How does an antibody hold on to a surface that is greasy in one place, aromatic in another and positively charged in a third? That is the problem posed by this target, a WYL domain-containing protein from Bacillus. The site mixes leucines, tyrosines, an arginine and a scatter of small polar residues. A binder needs oily side chains for the first, flat or nonpolar ones for the second and negative charge for the third, all held in place at once.

Every structure and every binding outcome here is a computer prediction; none has been measured.

The target's sequence: MNTFQLQFQRLLEKDQAAEIIYLASNGELSHRVIHVKEVTPYYIRAYCNLRKTTRTFSLQNILSVFPKQAKRISPHHVAAW

The antibody we start from, heavy chain (VH) then light chain (VL): VH: DVQLVESGGGLVQPGGSRKLSCAASGFIFRFYPMHWVRQAPEMGLEWVAYIFRDGSQIYYGDTVKGRFTISRDNPKNTLFLQMTSLRSEDTAMYYCARFTIAFDPDEEPRTYWGQGTSVTVSS VL: NIMLTQSPSSLAVSAGERVTMSCKSTQSLLDKILKIYLLAWYQQKPGQSPKLLIYWASKRQSGVPDRFTGSGSGTDFTLTINSVQPEDLAVYYCHQYLDLMTFGGGTKLEIK

Predicted structure:
Amino acid sequence: MNTFQLQFQRLLEKDQAAEIIYLASNGELSHRVIHVKEVTPYYIRAYCNLRKTTRTFSLQNILSVFPKQAKRISPHHVAAW
Amino acid sequence: DVQLVESGGGLVQPGGSRKLSCAASGFIFRFYPMHWVRQAPEMGLEWVAYIFRDGSQIYYGDTVKGRFTISRDNPKNTLFLQMTSLRSEDTAMYYCARFTIAFDPDEEPRTYWGQGTSVTVSS
Amino acid sequence: NIMLTQSPSSLAVSAGERVTMSCKSTQSLLDKILKIYLLAWYQQKPGQSPKLLIYWASKRQSGVPDRFTGSGSGTDFTLTINSVQPEDLAVYYCHQYLDLMTFGGGTKLEIK
């Protein structure tokens, strides 16, 4: 299992955005802010702030993941977490 | 320019061992998963092994499991295949390859292959 | 493991003829989320490394002539060459990447 797969699954469950460094198929690097929508063993689907649409990112082409602003959980909330 | 150059092939006796190398240049090697694929004389392609960019994920084809070990030295831009318990069926041209798989409609997959190095297993 | 069976193993045709070749998998190659088939076709000319022709079962790689058409769904896939040219002499392989990687046995195309 790709290490980032678990990390993205946790970000999805927390409804937490992430910053990624993404290697496009042409070899160009880009910094993206994304909101994860789906996670599979091979790719994620995420809303991409740069492209303003949902894109598919190959997990193998994601070089780093930085969670953006952790969602704060109040002790008064019933939801898990 | 992406270049993949295999070396280390040659003649080896059954039961012997051989370590293949693949020197990579023209791209940032440590960013990419790498593969070995082989082709026996007048036969089809057979995927042999995969290694993730940091070495954390490794997979083998069924015919080589337990006998072959893939590894990489990222500072030296080199991919390896350690072969042991060699059989006549392992006689093949061995290619290292970089496959970029595309899942997004706006991306196109890219494949790069070396020229291959020949391994002959014969008594 | 997902196995791929190609047929025929070889064929010979005259230039300008239409050819079809088959690739059958032991299980569906559909990615259920993306709704695409994770099957590719490669061309290997004599003395050369394989080159990607078709991915996602039907999408041509840039620079591939439109005489090459990939089709099929589920477990059954076809590569068609509408008007074979002398330079199309090659072995053609199908390749799945849904679960690990496997290649078909190849279809050898010869030009009479």

Residues are numbered sequentially along each chain as shown. So what does the starting antibody do with this surface? In VH, F31 lies against target L29 and L63, while F103 sits among target Y42, Y43, T56 and S58. D104 and D106 of VH both form salt bridges with target R55, and E107 of VH hydrogen-bonds to target Y22 and to the backbone of target S25. VL adds D31, I33 and L34, all touching target Y43. Now we change residues, one step at a time, and compare each result with the best design so far, the parent.

Can the L98->Y variant in VL out-bind the parent? No, the prediction is a tie. L98 sits in CDR-L3, where it only grazes target Y42, and the tyrosine that replaces it does the same. Elsewhere, D106 of VH loses its packing against target R55, with no visible effect on the ranking. A larger aromatic ring probably gains little where it finds no closer contact. The parent stays as it was.

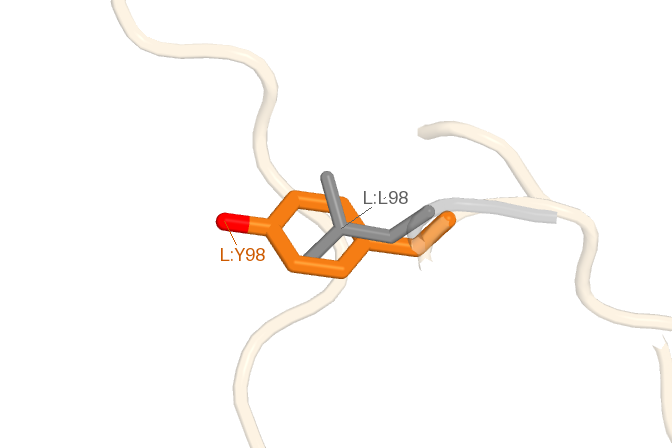
Close-up of L98->Y in VL, with the old side chain in gray and the new one in orange; target residues would be blue, but none is close enough to be drawn. Here and below, any dashes link polar atoms that lie close in one sampled model; only those that persist from model to model count as bonds in the text.

Is D104->G in VH likely to strengthen binding? No, it probably weakens it, and by a large margin. D104, in CDR-H3, packs on target R55 and T56, forms a salt bridge with R55 and hydrogen-bonds to the backbone of T56. Glycine has no side chain with which to do any of this, and the model finds no placement of the variant that it trusts. The likely reason is the missing negative charge opposite an arginine. The parent keeps D104.

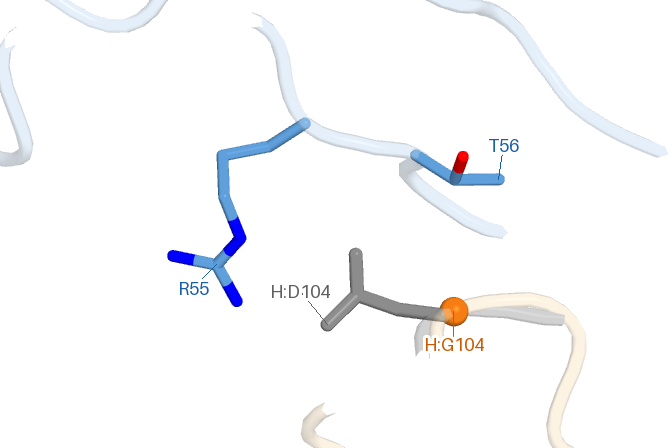
Close-up of D104->G in VH, with target residues R55 and T56.

What about E107->L in VH: is it bad news for binding? Yes, predicted binding suffers badly. E107 is also in CDR-H3. Its side chain packs on target Y22, hydrogen-bonds to it, and hydrogen-bonds to the backbone of target S25. Leucine is similar in size but can form no hydrogen bonds through its side chain, which probably explains much of the loss. The variant's pose is too uncertain to read new contacts from, and the parent is unchanged.

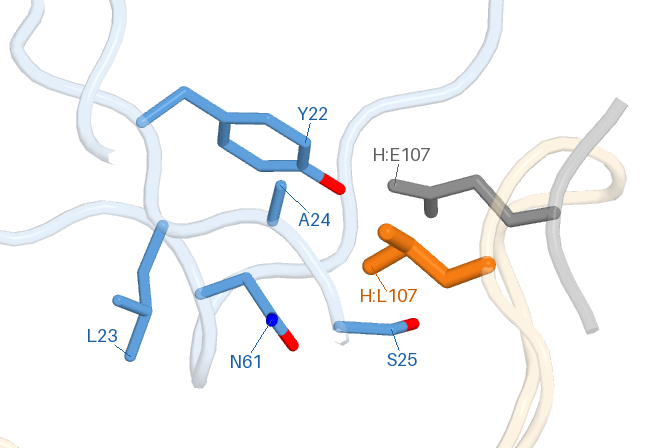
Close-up of E107->L in VH, with target residues Y22, L23, A24, S25 and N61.

Glycine removes the side chain at VH position 104 altogether. Can a large one, D104->Y, out-bind the parent? No, it falls far short in the prediction. The aspartate's salt bridge with target R55, its packing on R55 and T56 and its hydrogen bond to the T56 backbone are what is at stake. Tyrosine brings bulk and a hydroxyl group but no negative charge, so the inference from glycine fits here too. Once more the model offers no dependable pose, and D104 remains.

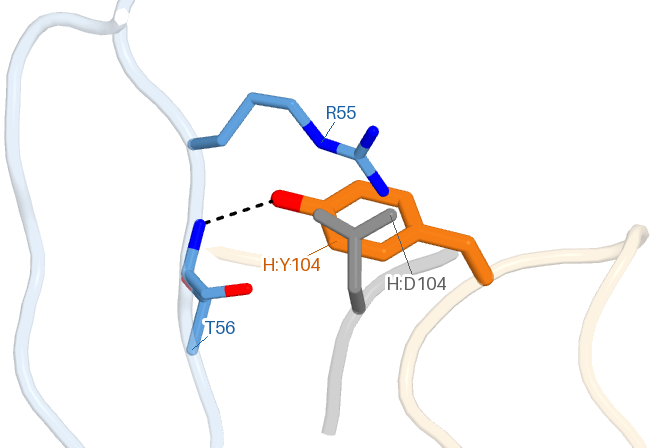
Close-up of D104->Y in VH, with target residues R55 and T56.

Now to CDR-H2, at the edge of the interface. Is Q57->E in VH likely to strengthen binding? Yes, likely: the prediction improves. The contacts, though, do not tell us why. Q57 only brushes target M1 and N2, and E57 only brushes N2. Meanwhile D106 of VH loses both its packing and its salt bridge with target R55, which looks like a cost. The change adds a negative charge, but nothing here shows that charge finding a partner. The parent now carries E57.

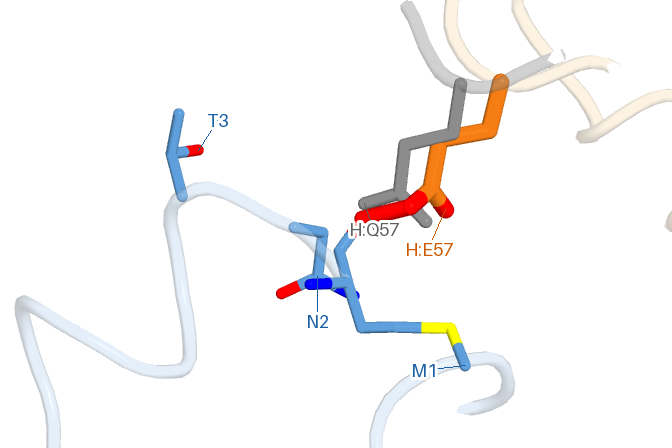
Close-up of Q57->E in VH, with target residues M1, N2 and T3.

Consider F99->Y in VH, which adds one hydroxyl group to a ring in CDR-H3. Is that bad news for binding? Yes, predicted binding drops, plainly though not drastically. Before and after, the residue makes only slight contact with target Q60, so the interface gives no clear reason. One possibility is that the added polar group is poorly accommodated, but that is a guess. F99 stays in the parent.

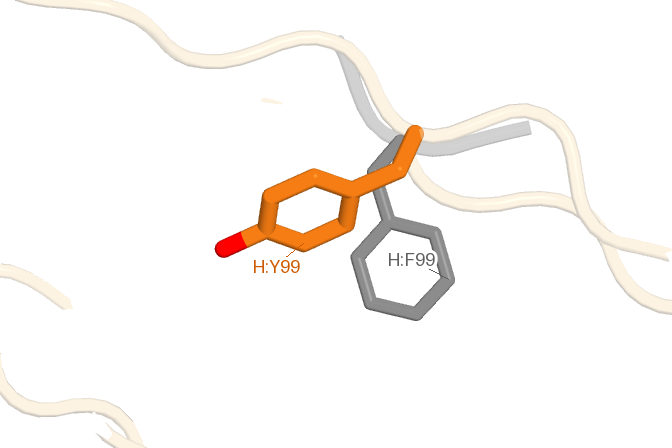
Close-up of F99->Y in VH, where no target residue is close enough to be drawn.

The parent has changed, so an old question can be asked afresh: can L98->Y in VL out-bind it now? No, it ties in the prediction. Both side chains still touch target Y42 only lightly. E57 of VH does gain hydrogen bonds to the backbones of target M1 and N2, yet the ranking does not move. Extra hydrogen bonds in a model need not mean a better predicted binder. The parent keeps L98.

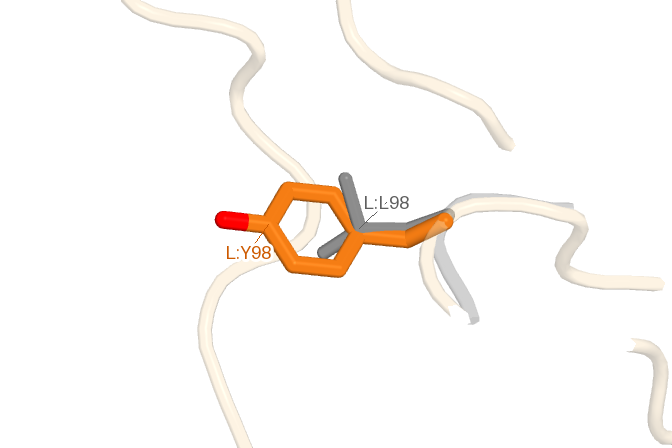
Close-up of L98->Y in VL on the parent carrying E57, where no target residue is close enough to be drawn.

Is D104->S in VH likely to strengthen binding? No, it probably weakens it severely. Serine is small and polar and can still hydrogen-bond, so it tests whether polarity alone is enough where aspartate packs on target R55 and T56. The prediction suggests it is not. Serine carries no charge to pair with R55, and that is the feature it shares with glycine and tyrosine. The model has no reliable pose for it, and the parent stands.

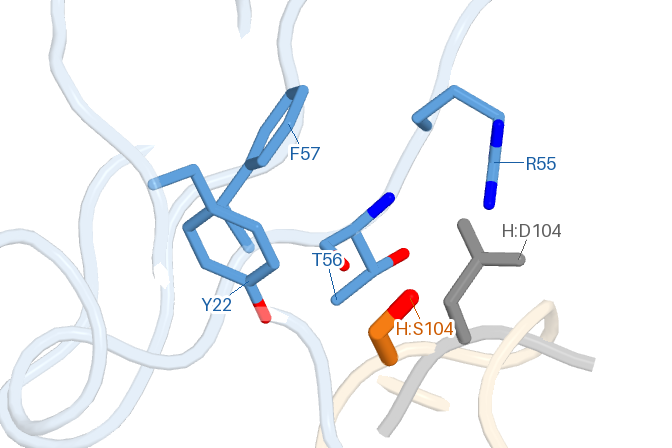
Close-up of D104->S in VH, the variant laid onto the earlier design's pose, with target residues Y22, R55, T56 and F57.

A little earlier in CDR-H3 sits T100, which packs on target S25. Is T100->P in VH bad news for binding? Yes, the predicted loss is large. One modest contact seems too little to account for it. Proline's ring restricts the backbone, so the change may disturb the shape of the loop that carries F103, D104 and E107. That remains an inference, because no trustworthy pose comes back. T100 stays.

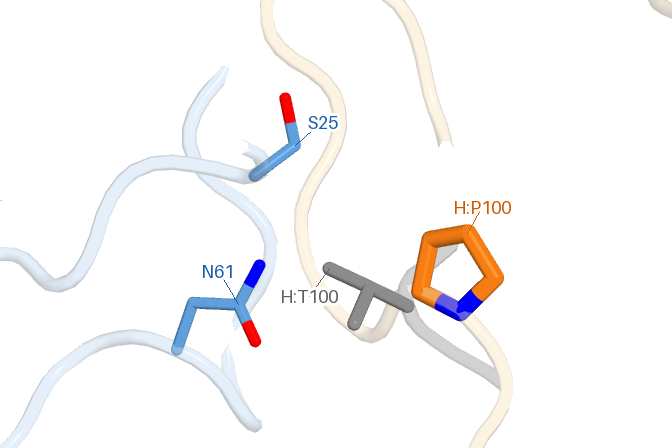
Close-up of T100->P in VH, the variant laid onto the earlier design's pose, with target residues S25 and N61.

Can Y50->F in VH out-bind the parent? No, it comes out level in the prediction. Y50 is in CDR-H2. In the starting design it hydrogen-bonds to target Q60, but in the current parent it only skims that residue, and F50 does likewise. With no hydrogen bond there to lose, removing the hydroxyl probably costs little. E57 of VH gains a hydrogen bond to the backbone of target N2, again without shifting the outcome. The parent keeps Y50.

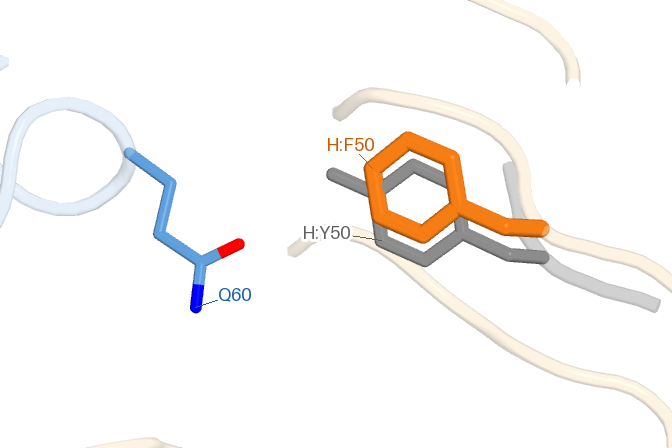
Close-up of Y50->F in VH, with target residue Q60.

Move to CDR-H1, where F31 packs on target L23, L29 and L63. Is F31->E in VH likely to strengthen binding? No, the prediction is that it weakens it greatly. Three leucines make an oily surface, which suits an aromatic ring and offers nothing to a negative charge. That mismatch is the likely reason, although the variant yields no confident placement to confirm it. F31 remains in the parent.

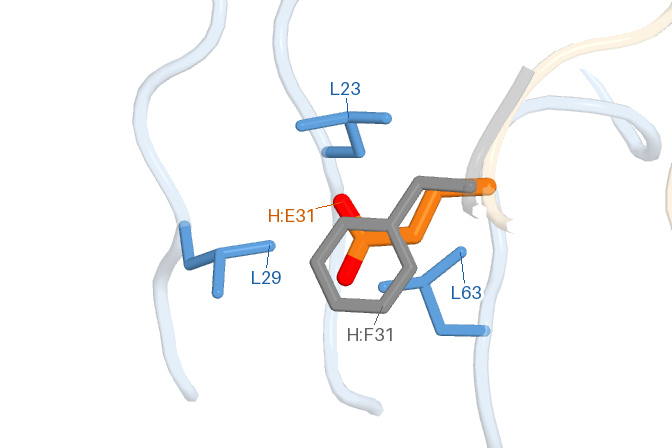
Close-up of F31->E in VH, with target residues L23, L29 and L63.

Does E57 make the interface more forgiving at VH position 104? Put D104->Y to the new parent: is it bad news for binding? Yes, predicted binding again falls steeply. D104 has the same role as before, with its salt bridge to target R55, its packing on R55 and T56 and its hydrogen bond to the T56 backbone. In this parent D106 no longer contacts R55, so D104 is the remaining acidic partner. Tyrosine cannot supply that charge, and its pose is unresolved. The parent does not change.

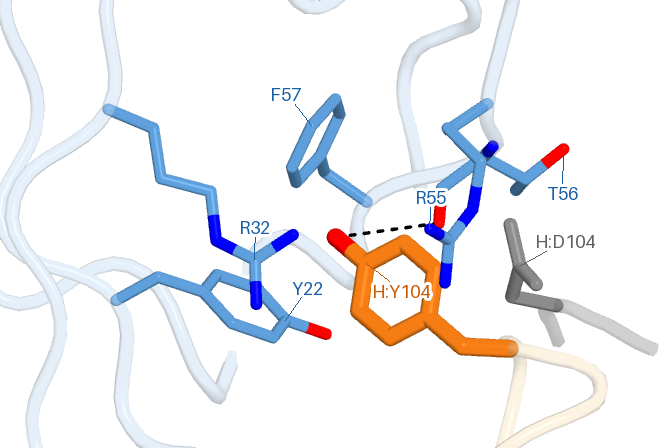
Close-up of D104->Y in VH on the parent carrying E57, with target residues Y22, R32, R55, T56 and F57.

Leucine at VH position 107 could not hydrogen-bond through its side chain. Tyrosine can, so can E107->Y out-bind the parent? No, it falls far short by prediction. E107 packs on target Y22 and hydrogen-bonds both to it and to the backbone of S25. Tyrosine is larger and uncharged, and having a hydroxyl evidently does not make it a substitute. What leucine and tyrosine both lack is the acidic group, a plausible common cause. Neither gives a pose worth interpreting, and E107 stays.

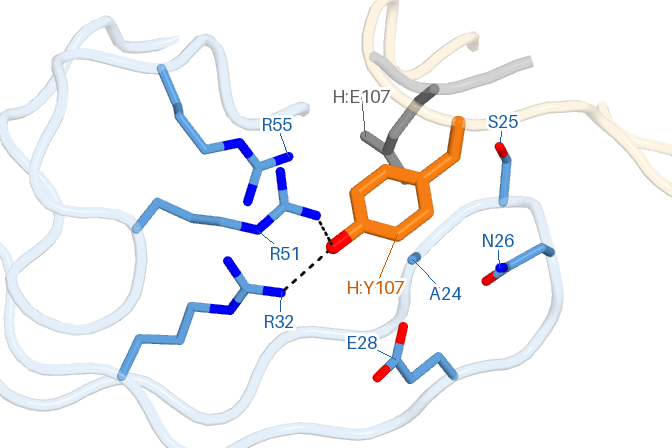
Close-up of E107->Y in VH, with target residues A24, S25, N26, E28, R32, R51 and R55.

Is I101->L in VH likely to strengthen binding? No, the change is probably neutral. I101 lies in CDR-H3 and makes only glancing contact with target S58, Q60 and N61. L101 touches the same three just as lightly. The two side chains are equally oily and nearly the same size, so a tie is unsurprising. The parent keeps I101.

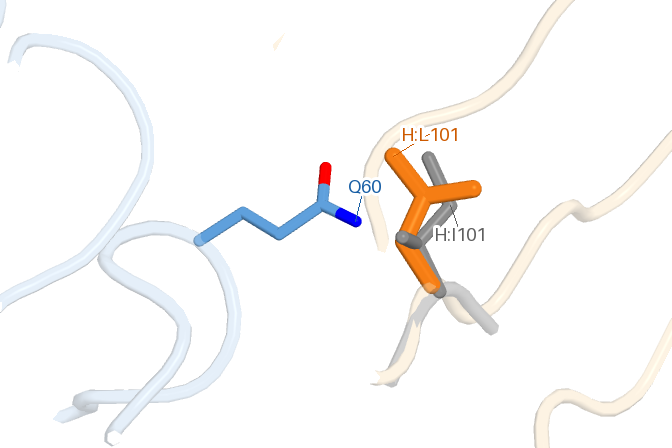
Close-up of I101->L in VH, with target residue Q60.

Tyrosine at VL position 98 has a hydroxyl; phenylalanine does not. Is L98->F bad news for binding? No, it is neutral news: the predicted ranking holds steady. F98 grazes target Y42 exactly as L98 does. With either ring the contact stays slight, so aromaticity alone does not appear to help at this position. The parent retains L98.

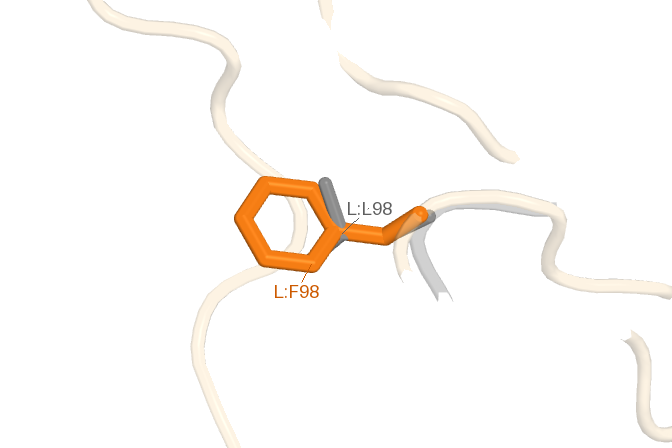
Close-up of L98->F in VL, where no target residue is close enough to be drawn.

What if we leave L98 alone and change its neighbor? Can the D99->P variant in VL out-bind the parent? Yes, it can, and the predicted gain is large. Residue 99 itself barely meets target Y42 either way. But L98 beside it now packs on Y42, while E107 of VH gives up its packing on target Y22. Replacing a charged side chain with a nonpolar one may favor this closer approach to the tyrosine, though such a small shift in contacts hardly accounts for the whole gain. P99 joins E57 in the parent.

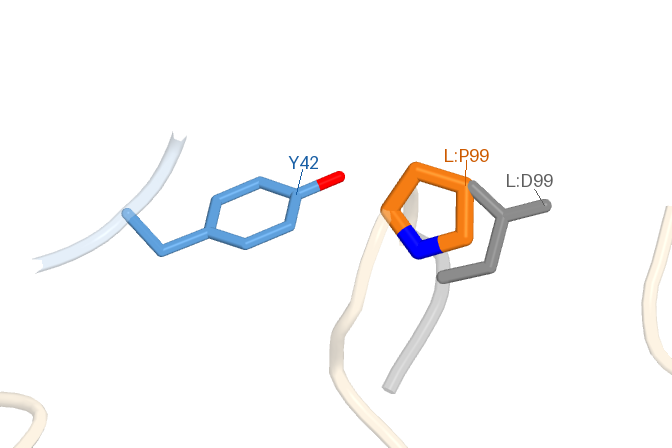
Close-up of D99->P in VL, with target residue Y42.

Finally, look at the aromatic heart of CDR-H3. Is F103->I in VH likely to strengthen binding? No, it probably weakens it, and heavily. F103 packs on target Y42, Y43, T56 and S58; I103 keeps only Y43 and T56. E107 of VH also loses its hydrogen bond to target Y22. Isoleucine is oily too, but smaller and not aromatic, so it likely fills this space less well. The parent stays with F103.

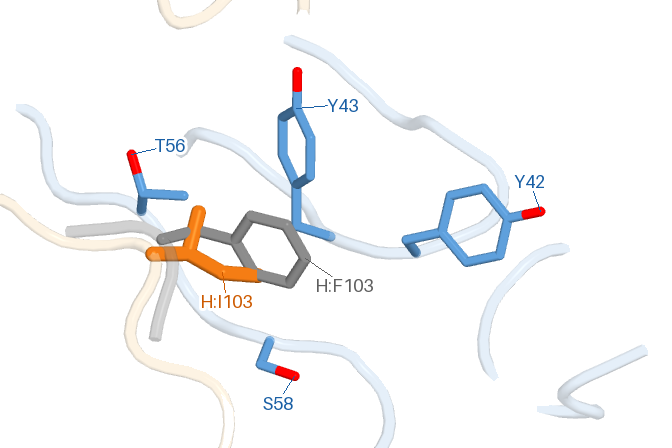
Close-up of F103->I in VH, with target residues Y42, Y43, T56 and S58.

Which design, then, comes out best? It is the parent carrying Q57->E in VH and D99->P in VL, and it is predicted to bind far better than the starting antibody.

The best design, VH then VL: VH: DVQLVESGGGLVQPGGSRKLSCAASGFIFRFYPMHWVRQAPEMGLEWVAYIFRDGSEIYYGDTVKGRFTISRDNPKNTLFLQMTSLRSEDTAMYYCARFTIAFDPDEEPRTYWGQGTSVTVSS VL: NIMLTQSPSSLAVSAGERVTMSCKSTQSLLDKILKIYLLAWYQQKPGQSPKLLIYWASKRQSGVPDRFTGSGSGTDFTLTINSVQPEDLAVYYCHQYLPLMTFGGGTKLEIK

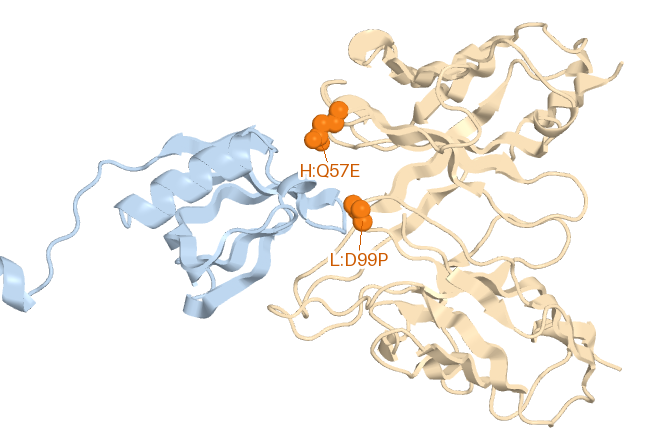
The whole final complex, with the target in pale blue, the binder in pale orange, and the side chains that differ from the start as orange spheres.

So what does this target want from a binder? The predictions favor an oily, aromatic residue at VH 31, against target L23, L29 and L63; glutamate there is strongly disfavored. They favor phenylalanine at VH 103, among Y42, Y43, T56 and S58, where isoleucine covers less of the surface. They favor aspartate at VH 104, facing R55: glycine, serine and tyrosine all fail there in the model, and all lack its charge. At VH 107 they favor glutamate, which reaches Y22 and S25, over leucine or tyrosine.

Around these anchors, keep T100 in VH and be wary of proline there. Keep F99 too, even though its contacts do not show why it matters. VH 50 and 101 tolerate the close relatives tried, and so does VL 98, where tyrosine and phenylalanine were tested only beside D99. The two helpful changes, glutamate at VH 57 and proline at VL 99, both sit where direct contact is slight, and their benefit is only partly explained. The lesson the predictions favor is to protect the few side chains that match the target's grease, rings and charge, and to look for improvement at the edges.